# Tuning a nanobody against a Halobacteriovorax ferredoxin domain

The target was a 2Fe-2S ferredoxin-type domain-containing protein from an unclassified Halobacteriovorax.

Target sequence: MPTVSLVQVTENGELIDEETLSFEIEAGENLWVGLELAGHVLPSGCLAGSCGTCRINVLEGSDNLSKLSVIENDTVEHIKGSYKEAYGETWLEGKEIRLSCRAKVTGDVKIHILKK

Starting nanobody, numbered sequentially along the chain: QVQLVESGGGLVQAGDSLRLACAASGITFSDYVMGWFRQAPGKEREYIARISPTLGLTYYADSVKGRYTISRDNAKNTAYLQMNSLKPEDTANYYCAAASVFGFWDDEEYIDYWGQGTQVTVSS

Here is the predicted structure of the unmutated complex.
């Protein structure tokens, strides 16, 4: 079973690696649904990938998530625009923003939650 | 079924201390950030304190710093709020909360589970 590592962040976005939570999710399961089944309820909004409330940053294992759909990609590009405006392009560099409600997990992945 | 059950509320006089407890069931307690909110009459619910599950990192709202101490006992699946030097302004319904994320407690959408609340009334 894939292991999802949920790394914690401070209000300022600094990683707290020692507080990382690990969950096993069925292979091919939707990431948001898999976390909910494990008892962890992320912000969900519409759950269709158009509202962007289930946003995450992928730290490791991006090849173990399903490819972005057109809907997810459009929403993610809008989200990136908002973060670039708020925090600048340097903050955005090195981040891989996904929507947990649109990503299926096929192997180990390490993520943290982004503030909407 | 997840339950967060607060206890220890009541009527006290200004200057008194009170300890609230939040007993959790239906979750893996050691996976959750635990914390407290309060809602005074006619006001919006406000975040007051949280504590991380592994390192015990604590954060407090400015309104309660120095007077309140949050703690947890993972073996008992219980979080605590020690409230000292209580003032009439501390009169509120106090809610236990559990979340999967340490940050962003200023937005209640990031809170996974809520208790039913316990009333604290501080008379002058």
């Amino acid at each position: 079973m894939p292991t999802v590592s949920l790394v914690q962040v401070t209000e300022n976005g600094e990683l707290i690696d020692e507080e990382t939570l690990s969950f096993e999710i069925e292979a091919g399961e939707n990431l948001w649904v898999g976390l909910e089944l494990a008892g962890h309820v992320l912000p969900s909004g519409c759950l269709a990938g158009s509202c962007g409330t289930c946003r995450i940053n992928v730290l490791e294992g991006s090849d173990n998530l399903s490819k972005l759909s057109v809907i997810e990609n459009d929403t993610v590009e809008h989200i990136k625009g908002s973060y670039k405006e708020a925090y600048g392009e340097t903050w955005l560099e090195g981040k891989e923003i996904r929507l947990s409600c649109r990503a299926k997990v096929t192997g180990d992945v390490k993520i943290h939650i982004l503030k909407k | 079924q997840v339950q967060l059950v607060e206890s220890g509320g009541g009527l006290v006089q200004a200057g008194d201390s009170l300890r609230l407890a939040c007993a959790a069931s239906g979750i893996t307690f050691s996976d959750y950030v635990m914390g407290w909110f309060r809602q005074a009459p006619g006001k919006e619910r406000e975040y007051i304190a949280r504590i991380s599950p592994t390192l015990g990192l604590t954060y407090y709202a400015d309104s309660v710093k120095g007077r309140y101490t949050i703690s947890r006992d993972n073996a008992k699946n219980t979080a605590y709020l020690q409230m000292n030097s209580l003032k009439p302004e501390d009169t509120a319904n106090y809610y236990c909360a559990a979340a999967s994320v340490f940050g962003f407690w200023d937005d209640e959408e990031y809170i996974d589970y809520w208790g039913q609340g316990t009333q604290v009334t501080v008379s002058s």

All structures here were computed, and the effect of each substitution was inferred from the predicted complex rather than measured.

1. The first variant was L57I in CDR2, where the binder's Leu57 rested against target Ile16. Compared with the starting nanobody, the predicted outcome was a loss. Ile57 only grazed target Ile16 and Glu19, perhaps because branching closer to the backbone shortened its reach. The starting sequence remained the working design.

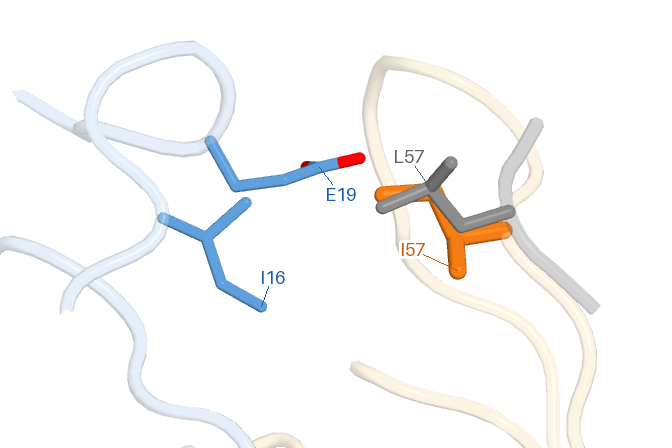
L57I near target Ile16 and Glu19, with the old side chain in gray, the new one in orange and target residues in blue. These views use one predicted model apiece and draw its polar contacts as dashes; the text follows the consensus of the predictions, so the two can differ.

2. D31F replaced a CDR1 aspartate that lay against target Leu21. With it swapped in, the nanobody was predicted to be a stronger binder. Phe31 kept the Leu21 contact and also reached target Phe23, Gly39 and His40. A carboxylate is a poor partner for leucine and phenylalanine, and the aromatic ring probably covered this largely nonpolar patch better. D31F joined the working design.

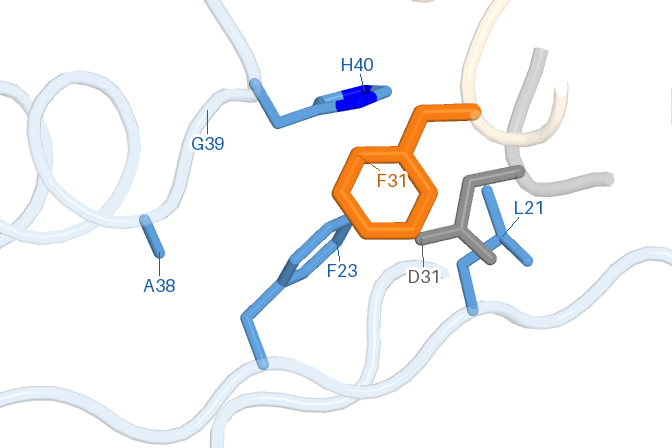
D31F with target Leu21, Phe23, Ala38, Gly39 and His40.

3. F31M and G103L came as a pair. The binder's Phe31 sat on the patch around target Leu21, while Gly103 in CDR3 made a backbone-to-backbone hydrogen bond with target Val9. Once both were in the sequence, predicted affinity was far lower, and the complex could not be modelled reliably. Methionine may have covered the patch less well, or leucine may have crowded the close backbone pairing. The variant could not separate these possibilities, and both substitutions were dropped.

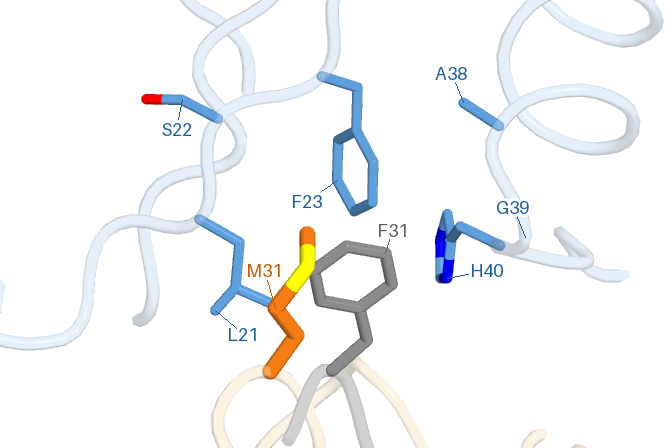
F31M with target Leu21, Phe23, Gly39 and His40.

4. F104Y added a hydroxyl to a CDR3 ring that touched target Val9, Ile113, Leu114 and Lys115, at a position whose backbone hydrogen-bonded to target Glu11. Basically, it pushed predicted binding nowhere. Tyr104 kept those contacts and added hydrogen bonds to the backbone of target Ile113 and Lys115. Meanwhile the binder's Tyr32 lost its bond to target Gly39, and its Thr54 stopped packing against target Glu19. The gains and losses may have cancelled, and the working design kept Phe104.

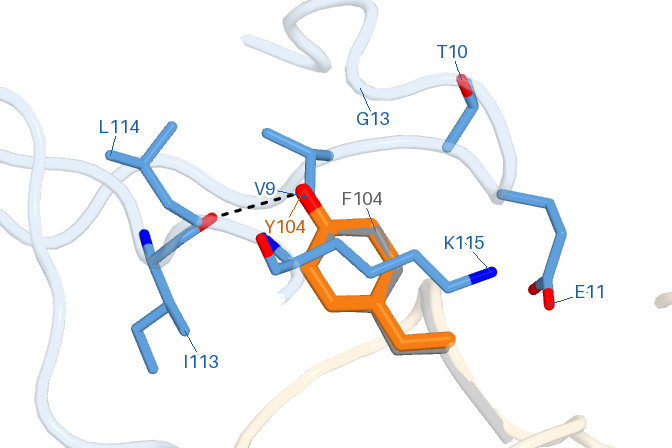
F104Y with target Val9, Glu11, Ile113, Leu114 and Lys115.

5. L57I was tried again, now alongside Phe31. In this background the binder's Leu57 only brushed target Ile16 and Glu19. Predicted recognition of the target was intact. Ile57 was just as peripheral, and the likely difference from the first attempt was that leucine now had little contact to lose. Leu57 stayed.

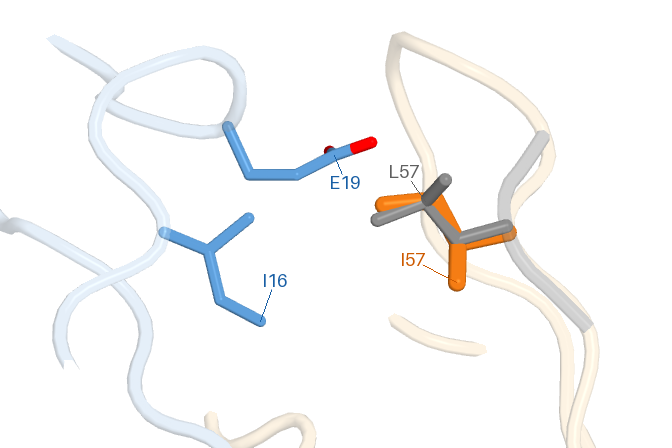
L57I in the Phe31 background, with target Ile16 and Glu19.

6. T54Y changed a CDR2 threonine that lay against target Glu19 and hydrogen-bonded to it through both side chain and backbone. Relative to the working design, modelled binding moved sharply downward. Tyr54 retained only the backbone bond, and across the interface the binder's Asp107 lost its salt bridge to target Lys116. The large ring was probably a poor fit for a spot that had held a compact, branched side chain. Thr54 was retained.

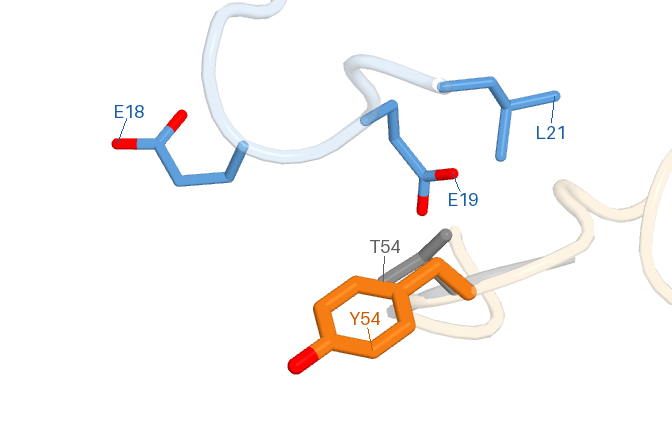
T54Y with target Glu18, Glu19 and Leu21.

7. S30P altered a CDR1 serine that made only glancing contact with target Leu21. Against the working design, the predicted result was a large loss. Pro30 was equally marginal, and although the binder's Tyr110 came away from target Lys116, the contacts did not explain so big a drop. Proline restricts the backbone and removes an amide hydrogen, so it may have strained the loop next to Phe31. It was not kept.

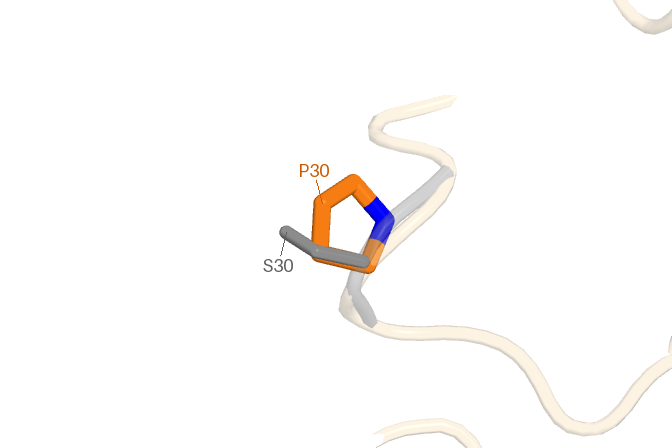
S30P, with no target residue close enough to be drawn.

8. S52K replaced a CDR2 serine that sat against target Glu19 and hydrogen-bonded to it. With lysine in its place, the nanobody ended up a much weaker binder in the prediction, with no dependable binding mode. Lysine complements glutamate in charge, but serine was already close enough to bond, so a much longer side chain probably had no room. Ser52 stayed.

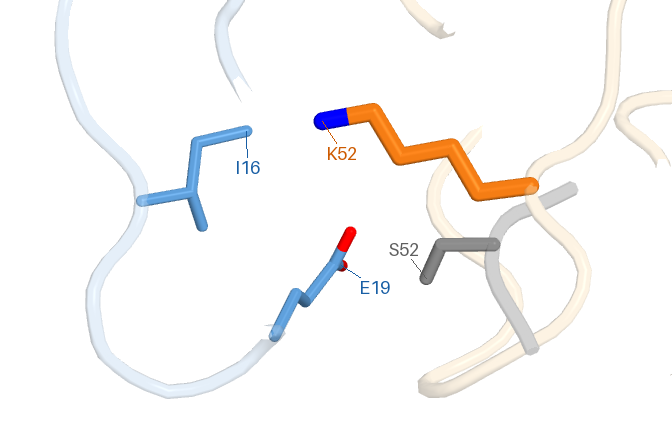
S52K with target Ile16 and Glu19.

9. D112L came at the end of CDR3. The binder's Asp112 had hydrogen-bonded to the backbone of target Val41 in the starting design, but by now it only skimmed Val41, Leu42 and Pro43. With the substitution in, expected affinity was much higher. Leu112 settled against target Val41, and the binder's Phe104 picked up a contact with target Gly13. The likely benefit was trading a charge with no good partner for a hydrocarbon side chain beside a hydrophobic stretch. D112L was carried forward.

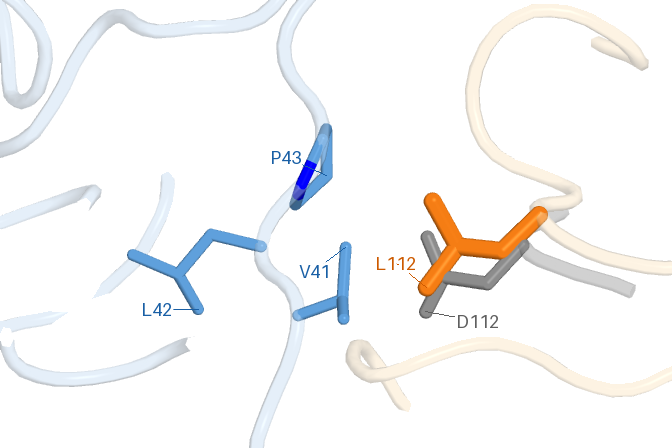
D112L with target Val41, Leu42 and Pro43.

10. The next variant combined F104Y and L112F. The binder's Phe104 touched target Val9, Glu11, Gly13 and Ile113 through Lys115, while its Leu112 lay on target Val41. Together, the substitutions pushed predicted binding downward. Tyr104 gained a hydrogen bond to the backbone of target Ile113 but left Gly13, and Phe112 still touched only Val41. Elsewhere, binder Val101 lost target Pro43, and binder Asp107 lost its salt bridge to target Lys116. Since F104Y had been neutral earlier, the bulkier Phe112 was the likelier cause, though it was never tested alone. Neither was kept.

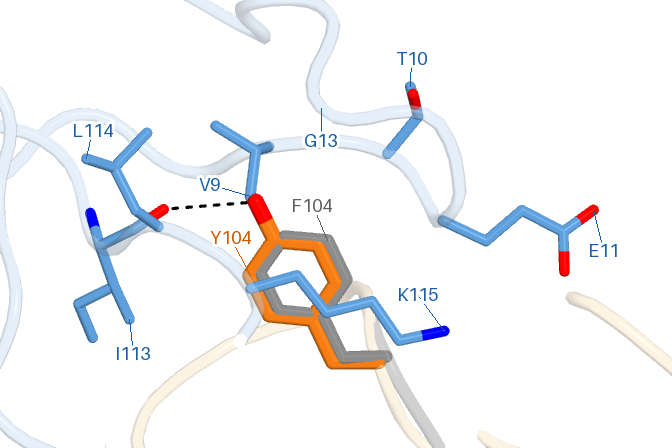
F104Y in the Leu112 background, with target Val9, Glu11, Gly13, Ile113, Leu114 and Lys115.

11. Y110V shortened a CDR3 tyrosine that lay against target Pro43, Thr53 and Lys116 and hydrogen-bonded to the backbone of target Leu114 and Lys116. In this variant, predicted recognition was far poorer. Val110 made no consistent contact, the nanobody shifted on the target, and binder Val101, Phe104 and Asp107 all lost interactions. Valine has neither the reach nor the hydroxyl of tyrosine, which appeared to anchor this part of the loop. Tyr110 remained.

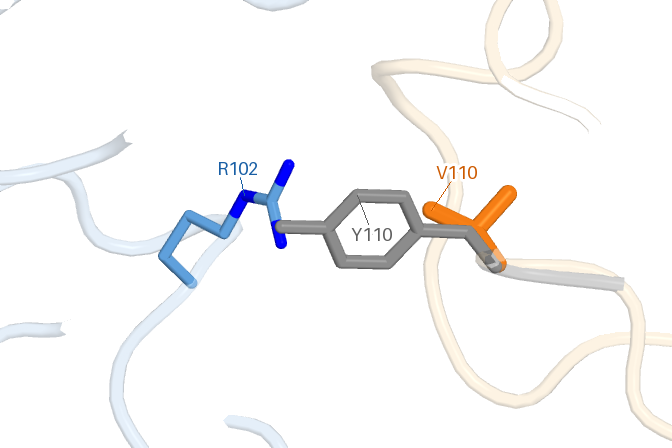
Y110V with target Arg102, shown with the earlier binder superimposed on the variant.

12. T54I was paired with F104Y. The binder's Thr54 hydrogen-bonded to target Glu19 through side chain and backbone, and its Phe104 sat between the target's Val9 and Ile113 segments. Per the model, binding moved upward. Ile54 gave up the side-chain bond, kept the backbone one, and packed against target Glu19 and Leu21. Tyr104 hydrogen-bonded to target Glu11 through its own backbone, and also to the backbone of target Ile113 and Lys115. Isoleucine plausibly kept threonine's branched shape while offering Leu21 a nonpolar surface. The earlier neutral result for F104Y pointed toward T54I, but the background had changed, so the credit belonged to the pair. Both entered the working design.

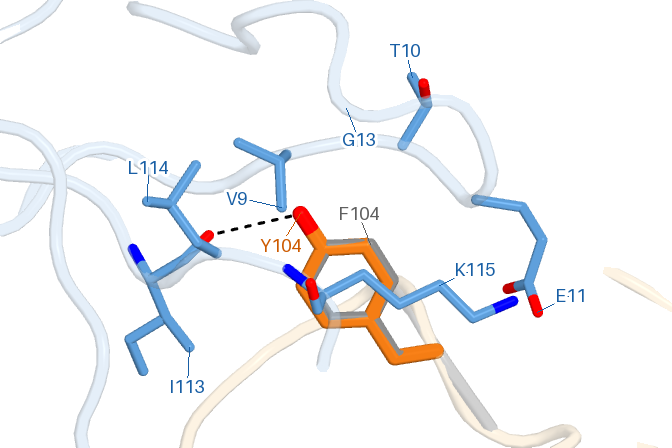
F104Y in the Ile54 variant, with target Val9, Glu11, Ile113, Leu114 and Lys115.

13. L55P and Y110Q were made together. In CDR2, Leu55 touched target Glu18 and Glu19, with a backbone hydrogen bond to the latter. In CDR3, Tyr110 reached target Pro43, Thr53 and the tail from Ile113 to Lys116. Relative to the working design, the computed outcome was a heavy loss. Pro55, which has no amide hydrogen, touched Glu19 without the backbone bond, and Gln110 only grazed target Pro43, Lys115 and Lys116. Losing the ring again fitted the Y110V result, but either substitution could have done the damage. Both were discarded.

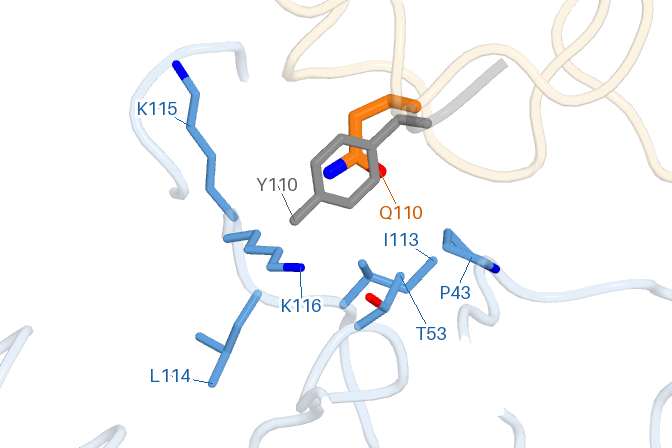
Y110Q with target Pro43, Thr53 and Ile113 through Lys116.

14. I54F changed the binder isoleucine that lay against target Glu19 and Leu21 and held a backbone hydrogen bond to Glu19. The swap made the nanobody a much weaker predicted binder, and the model found no convincing placement for it. Taken with T54Y, this suggested that an aromatic ring was too bulky here, with or without a hydroxyl. Ile54 stayed.

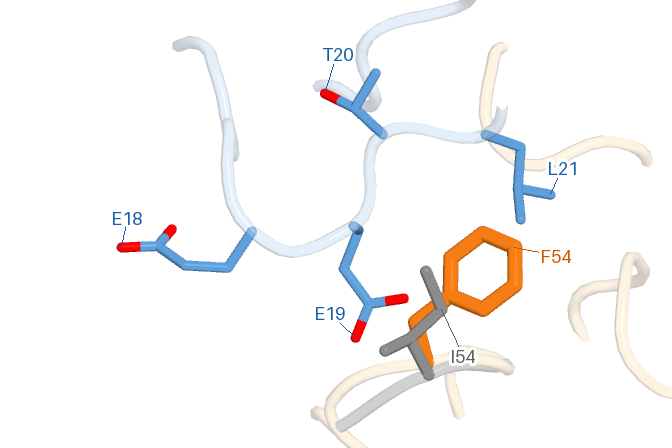
I54F superimposed on the earlier design's pose, with target Glu18, Glu19, Thr20 and Leu21.

15. I54V was combined with D106E. The binder's Ile54 rested on target Glu19 and Leu21, while Asp106 in CDR3 formed a salt bridge with target Lys115 but also sat near the like charge of target Glu11. With both in place, predicted affinity was essentially unchanged. Val54 reproduced isoleucine's contacts, consistent with a preference for compact, branched side chains. Glu106 lost the salt bridge and only brushed Glu11, so an attraction and a repulsion may have faded together. The working design stayed as it was.

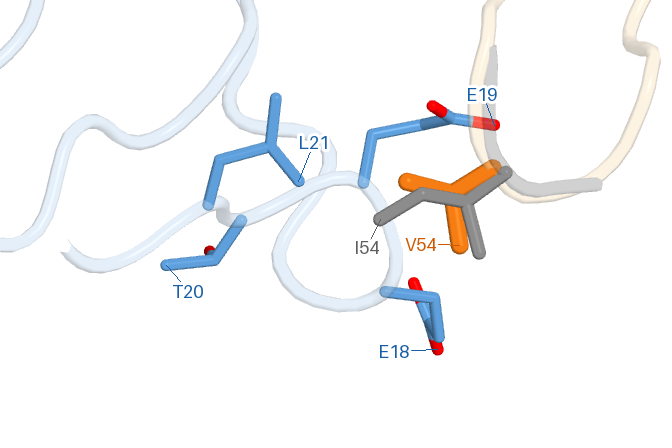
I54V with target Glu18, Glu19, Thr20 and Leu21.

16. R50A removed the CDR2 arginine that formed a salt bridge with target Glu11. This pushed modelled binding steeply downward and left no trustworthy complex to inspect. The charge pair was probably important, particularly with the binder's acidic Asp106 also near Glu11, although arginine's bulk may have supported the neighboring loops too. Arg50 was retained.

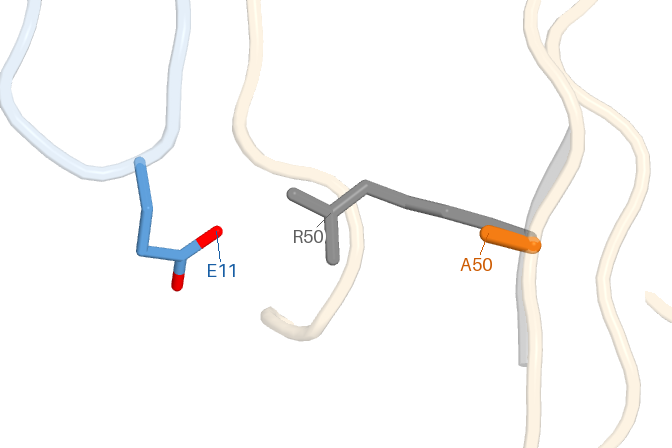
R50A superimposed on the earlier design's pose, with target Glu11.

17. Y32F and S52G each took away a hydroxyl. In CDR1, Tyr32 lay against target His40 and hydrogen-bonded to the backbone of target Gly39 and Val41, while in CDR2, Ser52 bonded to target Glu19. In this variant, predicted recognition was poorer. Phe32 kept the His40 contact without the hydrogen bonds, and Gly52 hardly reached Glu19. The missing polar contacts were the likely cause, though their shares could not be separated. Neither substitution was adopted.

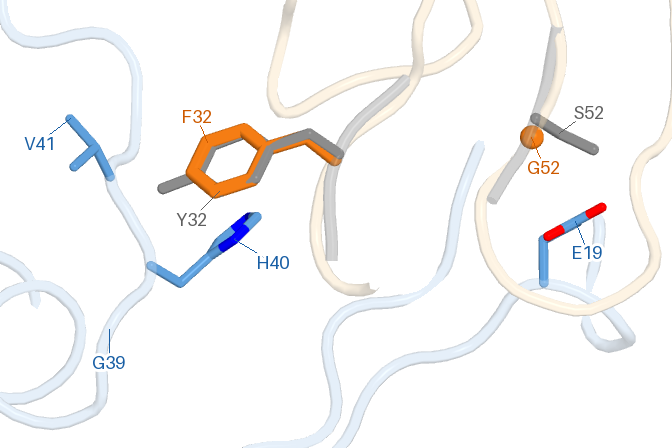
Y32F and S52G with target Glu19, Gly39, His40 and Val41.

The best design overall was variant 12, carrying D31F, T54I, F104Y and D112L. It was predicted to bind far better than the starting nanobody, with a confidently modelled interface.

Final sequence: QVQLVESGGGLVQAGDSLRLACAASGITFSFYVMGWFRQAPGKEREYIARISPILGLTYYADSVKGRYTISRDNAKNTAYLQMNSLKPEDTANYYCAAASVFGYWDDEEYILYWGQGTQVTVSS

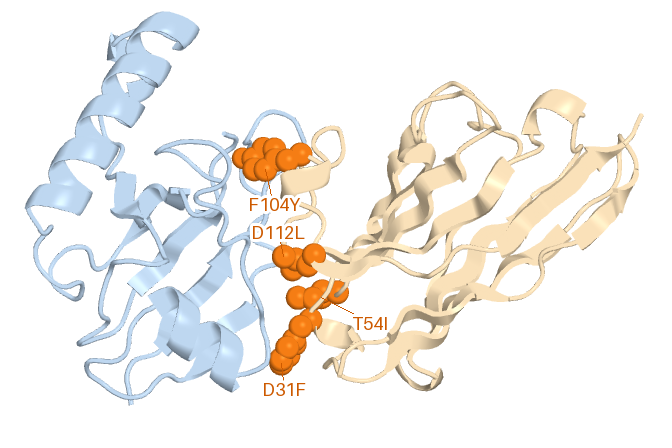
The final complex, with the target in pale blue, the binder in pale orange and the side chains that differ from the start as orange spheres.

For this target, the predictions favored nonpolar side chains opposite its hydrophobic patches. That meant phenylalanine at binder position 31 against target Leu21, Phe23 and His40, and leucine at binder position 112 against target Val41, both in place of aspartate. At binder position 54, beside target Glu19 and Leu21, they favored a compact, branched residue such as isoleucine or valine.

They also favored preserving the polar anchors: binder Arg50 paired with target Glu11, a small Ser52 bonded to target Glu19, and Tyr32 bonded to the backbone of target Gly39 and Val41. In CDR3, the modelled interface relied on Tyr110 against the target's C-terminal tail and on backbone bonds from binder residues 100 to 104 to target Gln8, Val9 and Glu11. Either phenylalanine or tyrosine served at position 104.

The predictions argued against aromatic rings at binder position 54, lysine at 52, alanine at 50, proline at 30 and loss of the ring at 110. Methionine at 31, proline at 55, leucine at 103 and phenylalanine at 112 also warranted caution, though each was seen only alongside another substitution.